Substitutions in an antibody Fv against a Bacillaceae DUF664 protein

The starting design is an antibody Fv modelled against a largely helical face of a DUF664 domain-containing protein from Bacillaceae. All structures and outcomes here are computed predictions, not measurements, and would need experimental confirmation. Residues are numbered sequentially along each chain, not by an antibody scheme.

Target: MNMYCQSAFHQLEVVIASLSEIIGQLTEEDMQLRPTRGKYSIGELLAHIATIPAADGYITEGASKEKMERFYETVNMKSKDEILDHLFHNFAQLKAQFEYYTEEELQEETTSWWDVRYTRYEWLVQIVAHMYHHRGQLQAMLVHSYNKDLEVLLFE

Starting design: VH: DVQLVESGGGLVQPGGSRKLSCSASGFTFSKDEMHWVRQAPEKGLEWVAYISNTGLITYYADTVKGRFTISRDDPKNTLFLQMTSLRSEDTAMYYCVREGFDDDGIPVLFWGQGTTLTVSS VL: DIVMTQATSSVPVTPGESVSISCRSSKSLTAIVKQSFLYWFLQRPGQSPQLLIYRASNRGSGVPDRFSGSGSGTAFTLTISRLEAEDVGVYYCMQSLSVPYTFGAGTKLELK

Predicted complex (target, then binder):
Amino acid sequence: MNMYCQSAFHQLEVVIASLSEIIGQLTEEDMQLRPTRGKYSIGELLAHIATIPAADGYITEGASKEKMERFYETVNMKSKDEILDHLFHNFAQLKAQFEYYTEEELQEETTSWWDVRYTRYEWLVQIVAHMYHHRGQLQAMLVHSYNKDLEVLLFE
Amino acid sequence: DVQLVESGGGLVQPGGSRKLSCSASGFTFSKDEMHWVRQAPEKGLEWVAYISNTGLITYYADTVKGRFTISRDDPKNTLFLQMTSLRSEDTAMYYCVREGFDDDGIPVLFWGQGTTLTVSS
Amino acid sequence: DIVMTQATSSVPVTPGESVSISCRSSKSLTAIVKQSFLYWFLQRPGQSPQLLIYRASNRGSGVPDRFSGSGSGTAFTLTISRLEAEDVGVYYCMQSLSVPYTFGAGTKLELK
Repeated sequence: MNMYCQSAFHQLEVVIASLSEIIGQLTEEDMQLRPTRGKYSIGELLAHIATIPAADGYITEGASKEKMERFYETVNMKSKDEILDHLFHNFAQLKAQFEYYTEEELQEETTSWWDVRYTRYEWLVQIVAHMYHHRGQLQAMLVHSYNKDLEVLLFE
Repeated sequence: DVQLVESGGGLVQPGGSRKLSCSASGFTFSKDEMHWVRQAPEKGLEWVAYISNTGLITYYADTVKGRFTISRDDPKNTLFLQMTSLRSEDTAMYYCVREGFDDDGIPVLFWGQGTTLTVSS
Repeated sequence: DIVMTQATSSVPVTPGESVSISCRSSKSLTAIVKQSFLYWFLQRPGQSPQLLIYRASNRGSGVPDRFSGSGSGTAFTLTISRLEAEDVGVYYCMQSLSVPYTFGAGTKLELK
């Protein structure tokens, strides 16, 4: 894996380690908290986050809308422990995927089913941004809607 | 040449504690993922613990979760396994395993020589 | 956890013959990029395991060409052509698609 991908995966490890600590401090009852009607609960957001490394790995390979719909139909996370297990396993699979790519393959463009065209490397940068976006969302929900300051280090 | 040398085994009573060490040389330790794998007498191989190259991600087999802690000291090229609340079932040869790439970029899973832990009264 | 199954526990062998060892996984080991995350190890008597095959079909460094791996998805085979006396020991398959990494129970090759 080249040094640019290594740095991106280091930042993904930072976000995953902090999310794991956050999840470890939440109760199963906390998972049901929903700050805004019709939007994610804490648990729903966490399940979405845990899915991102797998879903965006498929997107990096140009997965069709139909492939993505079938993938999402298989996703079922009911507990904190299931969310943590999926988060870790999906991250490990994404890391293995990028270890496989050659430098030339990283520079090749793939097109998402909604017509966005990025190099595979830019998809990785997007995945980092996507994970941090939702960690920020989660933190804001916990702190500002529920006064839950969990004292988790968000950065090294 | 790549070397992984485990130490710290021996005889321990049930409920006791022990810290295993693995000294690494011949490769860039900080770039590689590390594992502990054990083999009970006359049994197969059982994966025990994982630690990422950054040290930020760890994972444990259900049989040891809560009792064992994997850690690494990259400046000293050393991997550790801290074991507590030891049981007779923990009796095994413990292997340090490097997961990484050789100088040619080929994936490797390289095993140390092992250290024997015996948990017995 | 992904369960790895080696249905055959022991195979008596004679030097010079060809032998195949099977391994099955409870889940496809093929990643998105069409690589199978399966490894084969040999543990000779009194020794630690050594890598034979990585990613289902690639020989590890220094591994003789009489060892070959095949298969994909959930079914894998290690084949040893022109078996030598030094090839006796226990052969393990392992998946590395996800942690926890899991092993088959092993297939022991013994001289008749």

Heavy-chain CDR-H2 surrounds target E13: S52 and T54 hydrogen-bond to it, while L56 and I57 lie against it. Heavy-chain Y59 reaches target D85 and F88, and heavy-chain E33 pairs with target K95. Light-chain CDR-L1 covers a patch including target Y58, Y100 and Y101, while CDR-L3 runs past target H89 and Q93. Each variant is made from, and compared with, the best design so far, called the parent.

1. Heavy-chain I106T comes with light-chain V33P. I106 makes no persistent contact, while V33 rests against target Y100 and Y101. The variant ranks about level with the parent, which is kept. T106 also stays off the target, and P33 meets target Q97 and Y100. Proline probably supplies a small nonpolar surface much as valine does.

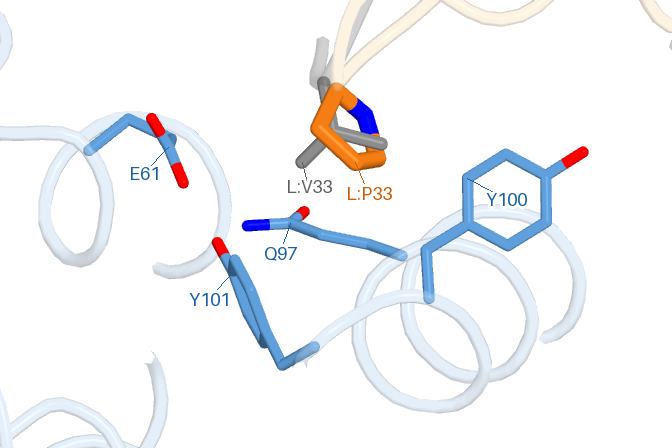
Light-chain V33P beside target E61, Q97, Y100 and Y101, with the old side chain gray, the new one orange and target residues blue. In every panel, a dashed line is a polar contact in that particular model; the text counts only contacts that most of the models share.

2. Heavy-chain F101N replaces a ring lying against target E99, and light-chain V99H changes a residue with a backbone hydrogen bond to target H89. Predicted binding is essentially unchanged, and neither substitution is retained. N101 only grazes target M1, as H99 does target A92. The lost contacts may contribute little, although opposing effects could cancel.

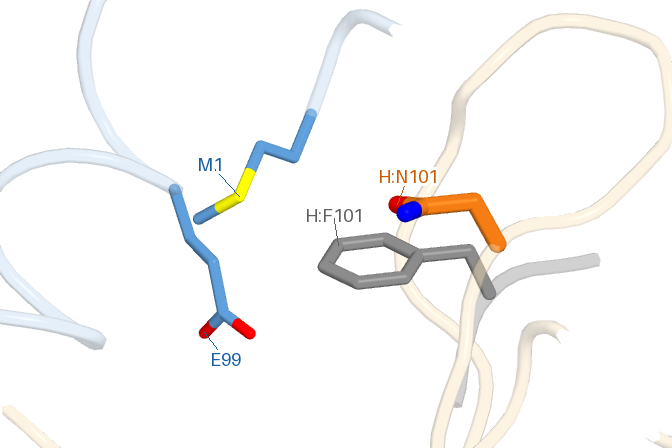
Heavy-chain F101N with target M1 and E99.

3. Heavy-chain F101I alters the same contact with target E99, while light-chain A31K replaces an alanine that brushes target Q93. The calculation strongly disfavors the pair, and the parent stands. The variant cannot be placed reliably, so contacts offer no explanation. Since heavy-chain position 101 has already tolerated losing its ring, the long, charged lysine is a plausible cause, but isoleucine is not cleared.

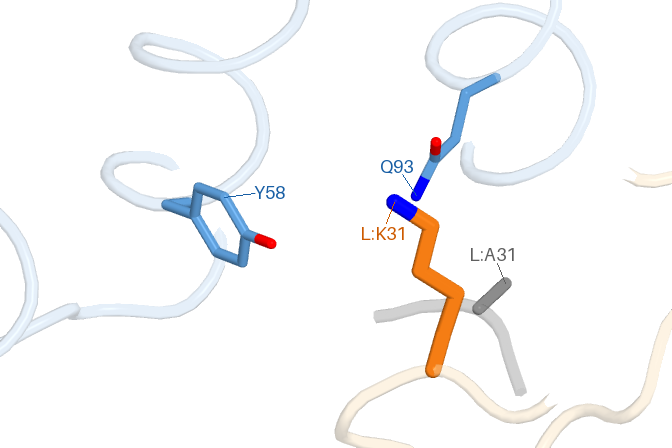
Light-chain A31K, overlaid on the parent's pose, with target Y58 and Q93.

4. Heavy-chain I57D is paired with light-chain V99L. I57 nestles among target E13, I16, A17 and F88, and V99 has its backbone bond to target H89. The combination is predicted to weaken binding greatly and is dropped. No dependable bound structure emerges. Aspartate would put a negative charge in a mostly nonpolar site beside target E13, a likely penalty, though the leucine may also contribute.

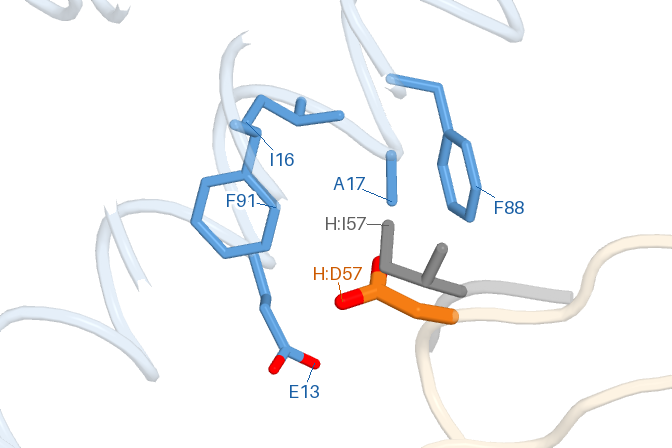
Heavy-chain I57D, overlaid on the parent's pose, with target E13, I16, A17, F88 and F91.

5. Heavy-chain E33D shortens the acid that forms a salt bridge with target K95, and light-chain S98H enlarges a residue touching target H89. The variant ranks higher and becomes the parent. D33 keeps the salt bridge, while H98 makes only glancing contact with target H89 and Q93. A shorter acid may lose less flexibility on pairing, but the contacts do not clearly explain the gain or assign it to either substitution.

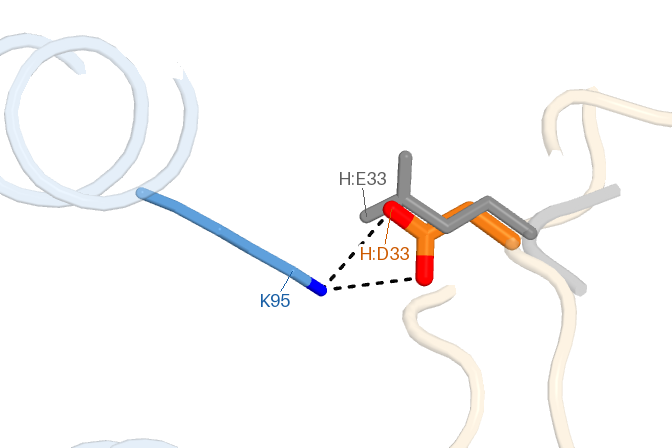
Heavy-chain E33D with target K95.

6. Heavy-chain N53T accompanies light-chain I32P. In this parent, N53 lightly touches target E13 and K95, and I32 lies across target G57, Y58 and E61. The result is inferior by the score and is set aside. T53 skims only target E13. P32 keeps target Y58 but exchanges its other partners for Q93 and Q97. Proline's shorter reach and constrained backbone may suit this spot poorly, although the threonine's effect cannot be separated.

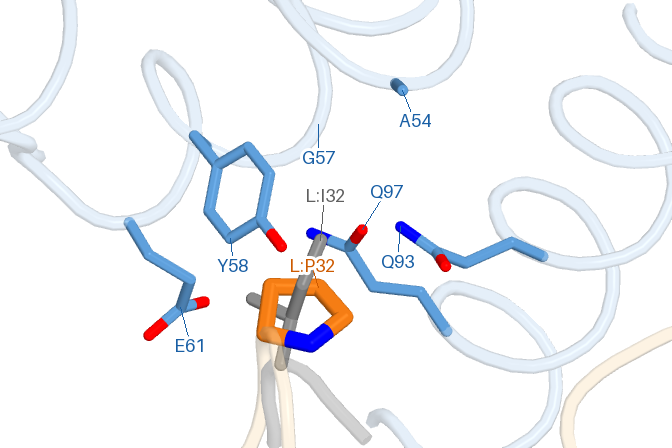
Light-chain I32P with target A54, G57, Y58, E61, Q93 and Q97.

7. Light-chain R55G/V99S changes an arginine at the edge of target Y100 and a valine that now touches target F88 as well as bonding through the backbone to H89. These substitutions are predicted to destabilize the complex, so the parent remains. G55 has no lasting contact, and S99 keeps target F88 without the backbone bond. A polar hydroxyl may be a poorer neighbor for that ring, and glycine may loosen CDR-L2.

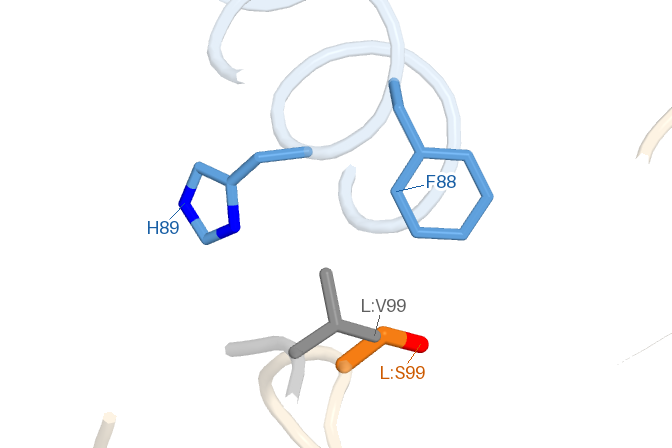
Light-chain V99S with target F88 and H89.

8. In heavy-chain T54Y/Y59G, both positions belong to CDR-H2. T54 contacts target H10 and hydrogen-bonds to E13; Y59 hydrogen-bonds to target D85 and leans on F88. The variant ranks far lower and is discarded. Y54 still touches target H10 and E13 but lacks the hydrogen bond, and G59 loses both partners. These losses probably outweigh a new contact between heavy-chain I57 and target F91.

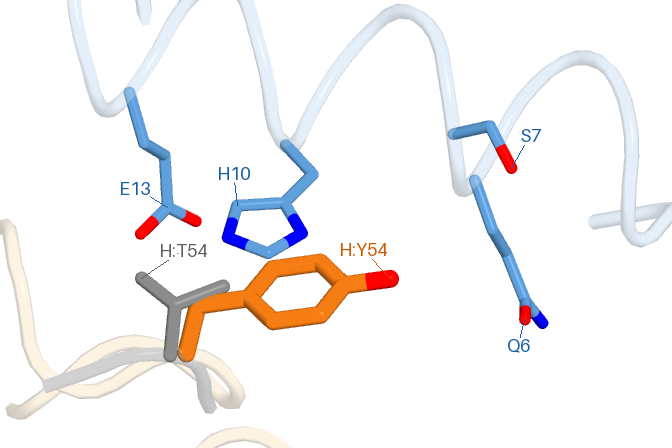
Heavy-chain T54Y with target Q6, S7, H10 and E13.

9. Heavy-chain Y59L revisits the tyrosine at target D85 and F88, and light-chain F37S removes a ring resting on target A96. The calculation shows no clear preference, leaving the parent in place. L59 retains target F88 without the bond to D85, while S37 falls out of contact. This suggests that the hydrogen bond and the light-chain ring are both dispensable here.

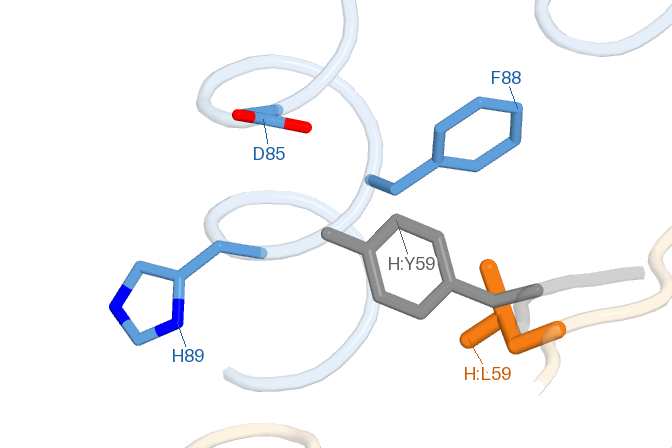
Heavy-chain Y59L with target D85, F88 and H89.

10. Heavy-chain I57F and light-chain V33L enlarge two nonpolar residues, the first among target E13, I16, A17 and F88, the second against target Y100 and Y101. By the score the variant is far inferior, and it is not kept. Its placement is too uncertain to read contacts from. The rigid ring may crowd its site, though the leucine could share responsibility.

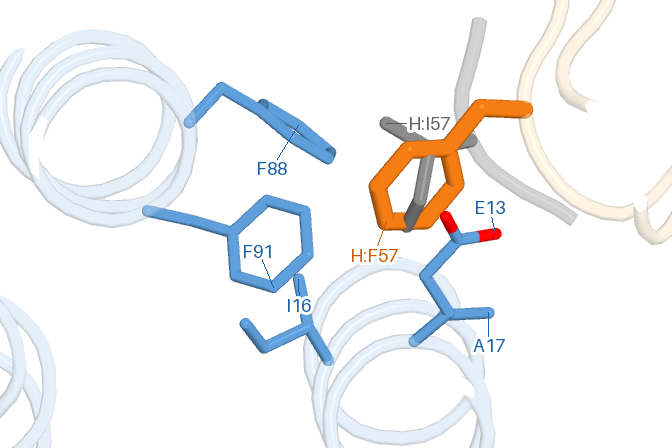
Heavy-chain I57F with target E13, I16, A17, F88 and F91.

11. Heavy-chain I57L reshapes the side chain in that same site, while light-chain L97Y replaces a leucine in marginal contact with target Q93. Together they are predicted to strengthen binding, and both carry forward. L57 keeps the isoleucine's partners and adds target F91. Y97 lies against target H89 and Q93, with backbone hydrogen bonds to both. Leucine's different branching may fit the site better, and tyrosine may seat CDR-L3 more closely; either could account for the gain.

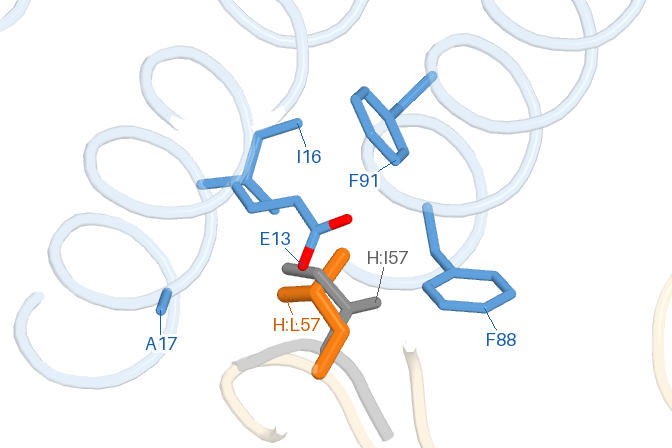
Heavy-chain I57L with target E13, I16, A17, F88 and F91.

12. Light-chain A31G/V99A trims an alanine that brushes target Q93 and a valine against target F88. The calculation favors this variant, making it the new parent. G31 and A99 preserve those contacts, and the differences appear nearby. Light-chain I32, F37 and R55 gain contact with target Q97, Q93 and Y100, respectively, while light-chain V33 loses target Q97. Removing bulk may let the light-chain loops settle closer.

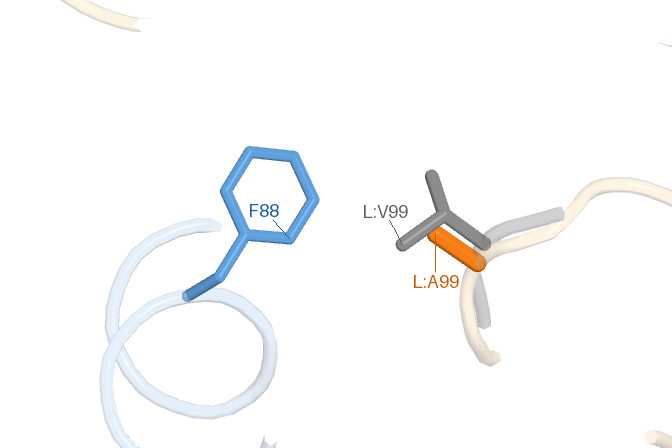
Light-chain V99A with target F88.

13. Heavy-chain Y59H joins light-chain F37A. Y59 still engages target D85 and F88, and F37 now touches target Q93 and A96. The ranking hardly moves, and the parent is retained. H59 keeps only target F88, and A37 no longer reaches the target. Light-chain V33 trades target E61 and Y101 for A96, and light-chain Q35 loses target Y100. Again, covering target F88 seems sufficient at heavy-chain position 59, and CDR-L1 appears able to rearrange at little cost.

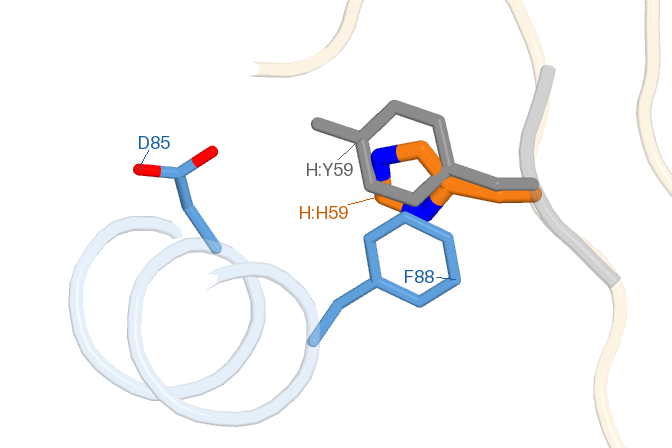
Heavy-chain Y59H with target D85 and F88.

14. Heavy-chain D33G/L57F replaces the acid paired with target K95 and the leucine now contacting target E13, I16, A17 and F91. The pair is predicted to destabilize the complex severely and is rejected. G33 loses the salt bridge. F57 touches the leucine's partners plus target F88, but the Fv shifts: heavy-chain Y50 leaves target F88, heavy-chain Y59 loses its bond to target D85, and light-chain V33 leaves target E61. The missing charge, an oversized ring or both may be responsible.

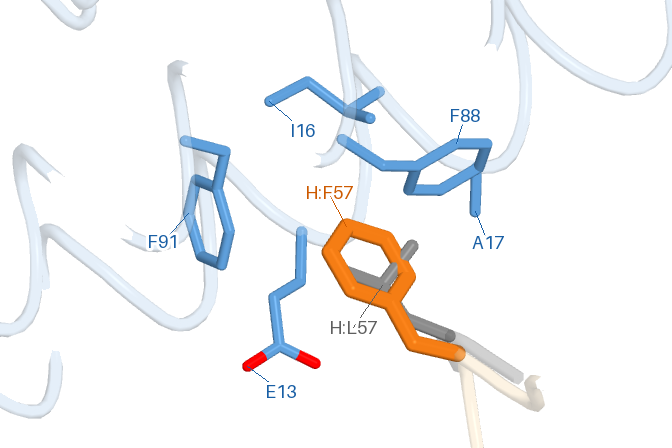
Heavy-chain L57F with target E13, I16, A17, F88 and F91.

The best design overall is variant 12, carrying heavy-chain E33D/I57L and light-chain A31G/L97Y/S98H/V99A. It ranks far higher than the start, and its interface is predicted with confidence. In this model, light-chain H98 hydrogen-bonds to target D85 and H89.

Final design: VH: DVQLVESGGGLVQPGGSRKLSCSASGFTFSKDDMHWVRQAPEKGLEWVAYISNTGLLTYYADTVKGRFTISRDDPKNTLFLQMTSLRSEDTAMYYCVREGFDDDGIPVLFWGQGTTLTVSS VL: DIVMTQATSSVPVTPGESVSISCRSSKSLTGIVKQSFLYWFLQRPGQSPQLLIYRASNRGSGVPDRFSGSGSGTAFTLTISRLEAEDVGVYYCMQSYHAPYTFGAGTKLELK

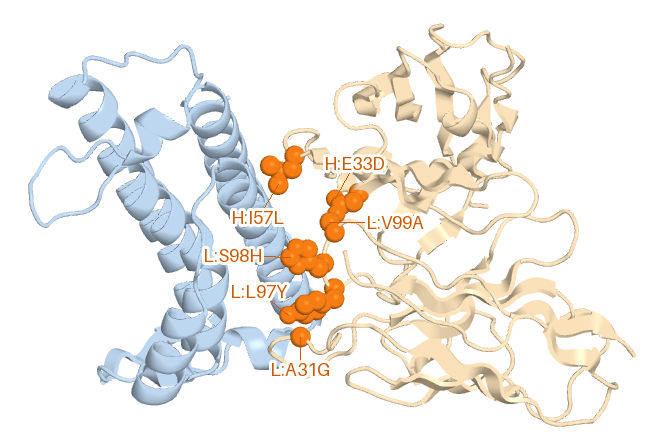
The final complex, with the target pale blue, the binder pale orange and side chains that differ from the start as orange spheres.

Against this target, the predictions favor a branched aliphatic residue at heavy-chain position 57, leucine in the best design, facing target I16, A17 and F91. They also favor an acid at heavy-chain 33 for target K95, and the best design keeps small hydroxyl residues at heavy-chain 52 and 54 for target E13. Heavy-chain 59 appears to need enough side chain to cover target F88, with tyrosine, leucine and histidine all serving. The favored light-chain combination puts Y97 and H98 along target D85, H89 and Q93, keeps I32 against target Y58, and has glycine at 31 and alanine at 99. The rings of heavy-chain F101 and light-chain F37 seem less important.

Disfavored variants carry aspartate or phenylalanine at heavy-chain 57, glycine at heavy-chain 33 or 59, tyrosine at heavy-chain 54, or light-chain K31, P32, G55 or S99. Because every substitution comes with a partner, these preferences for individual positions remain inferences.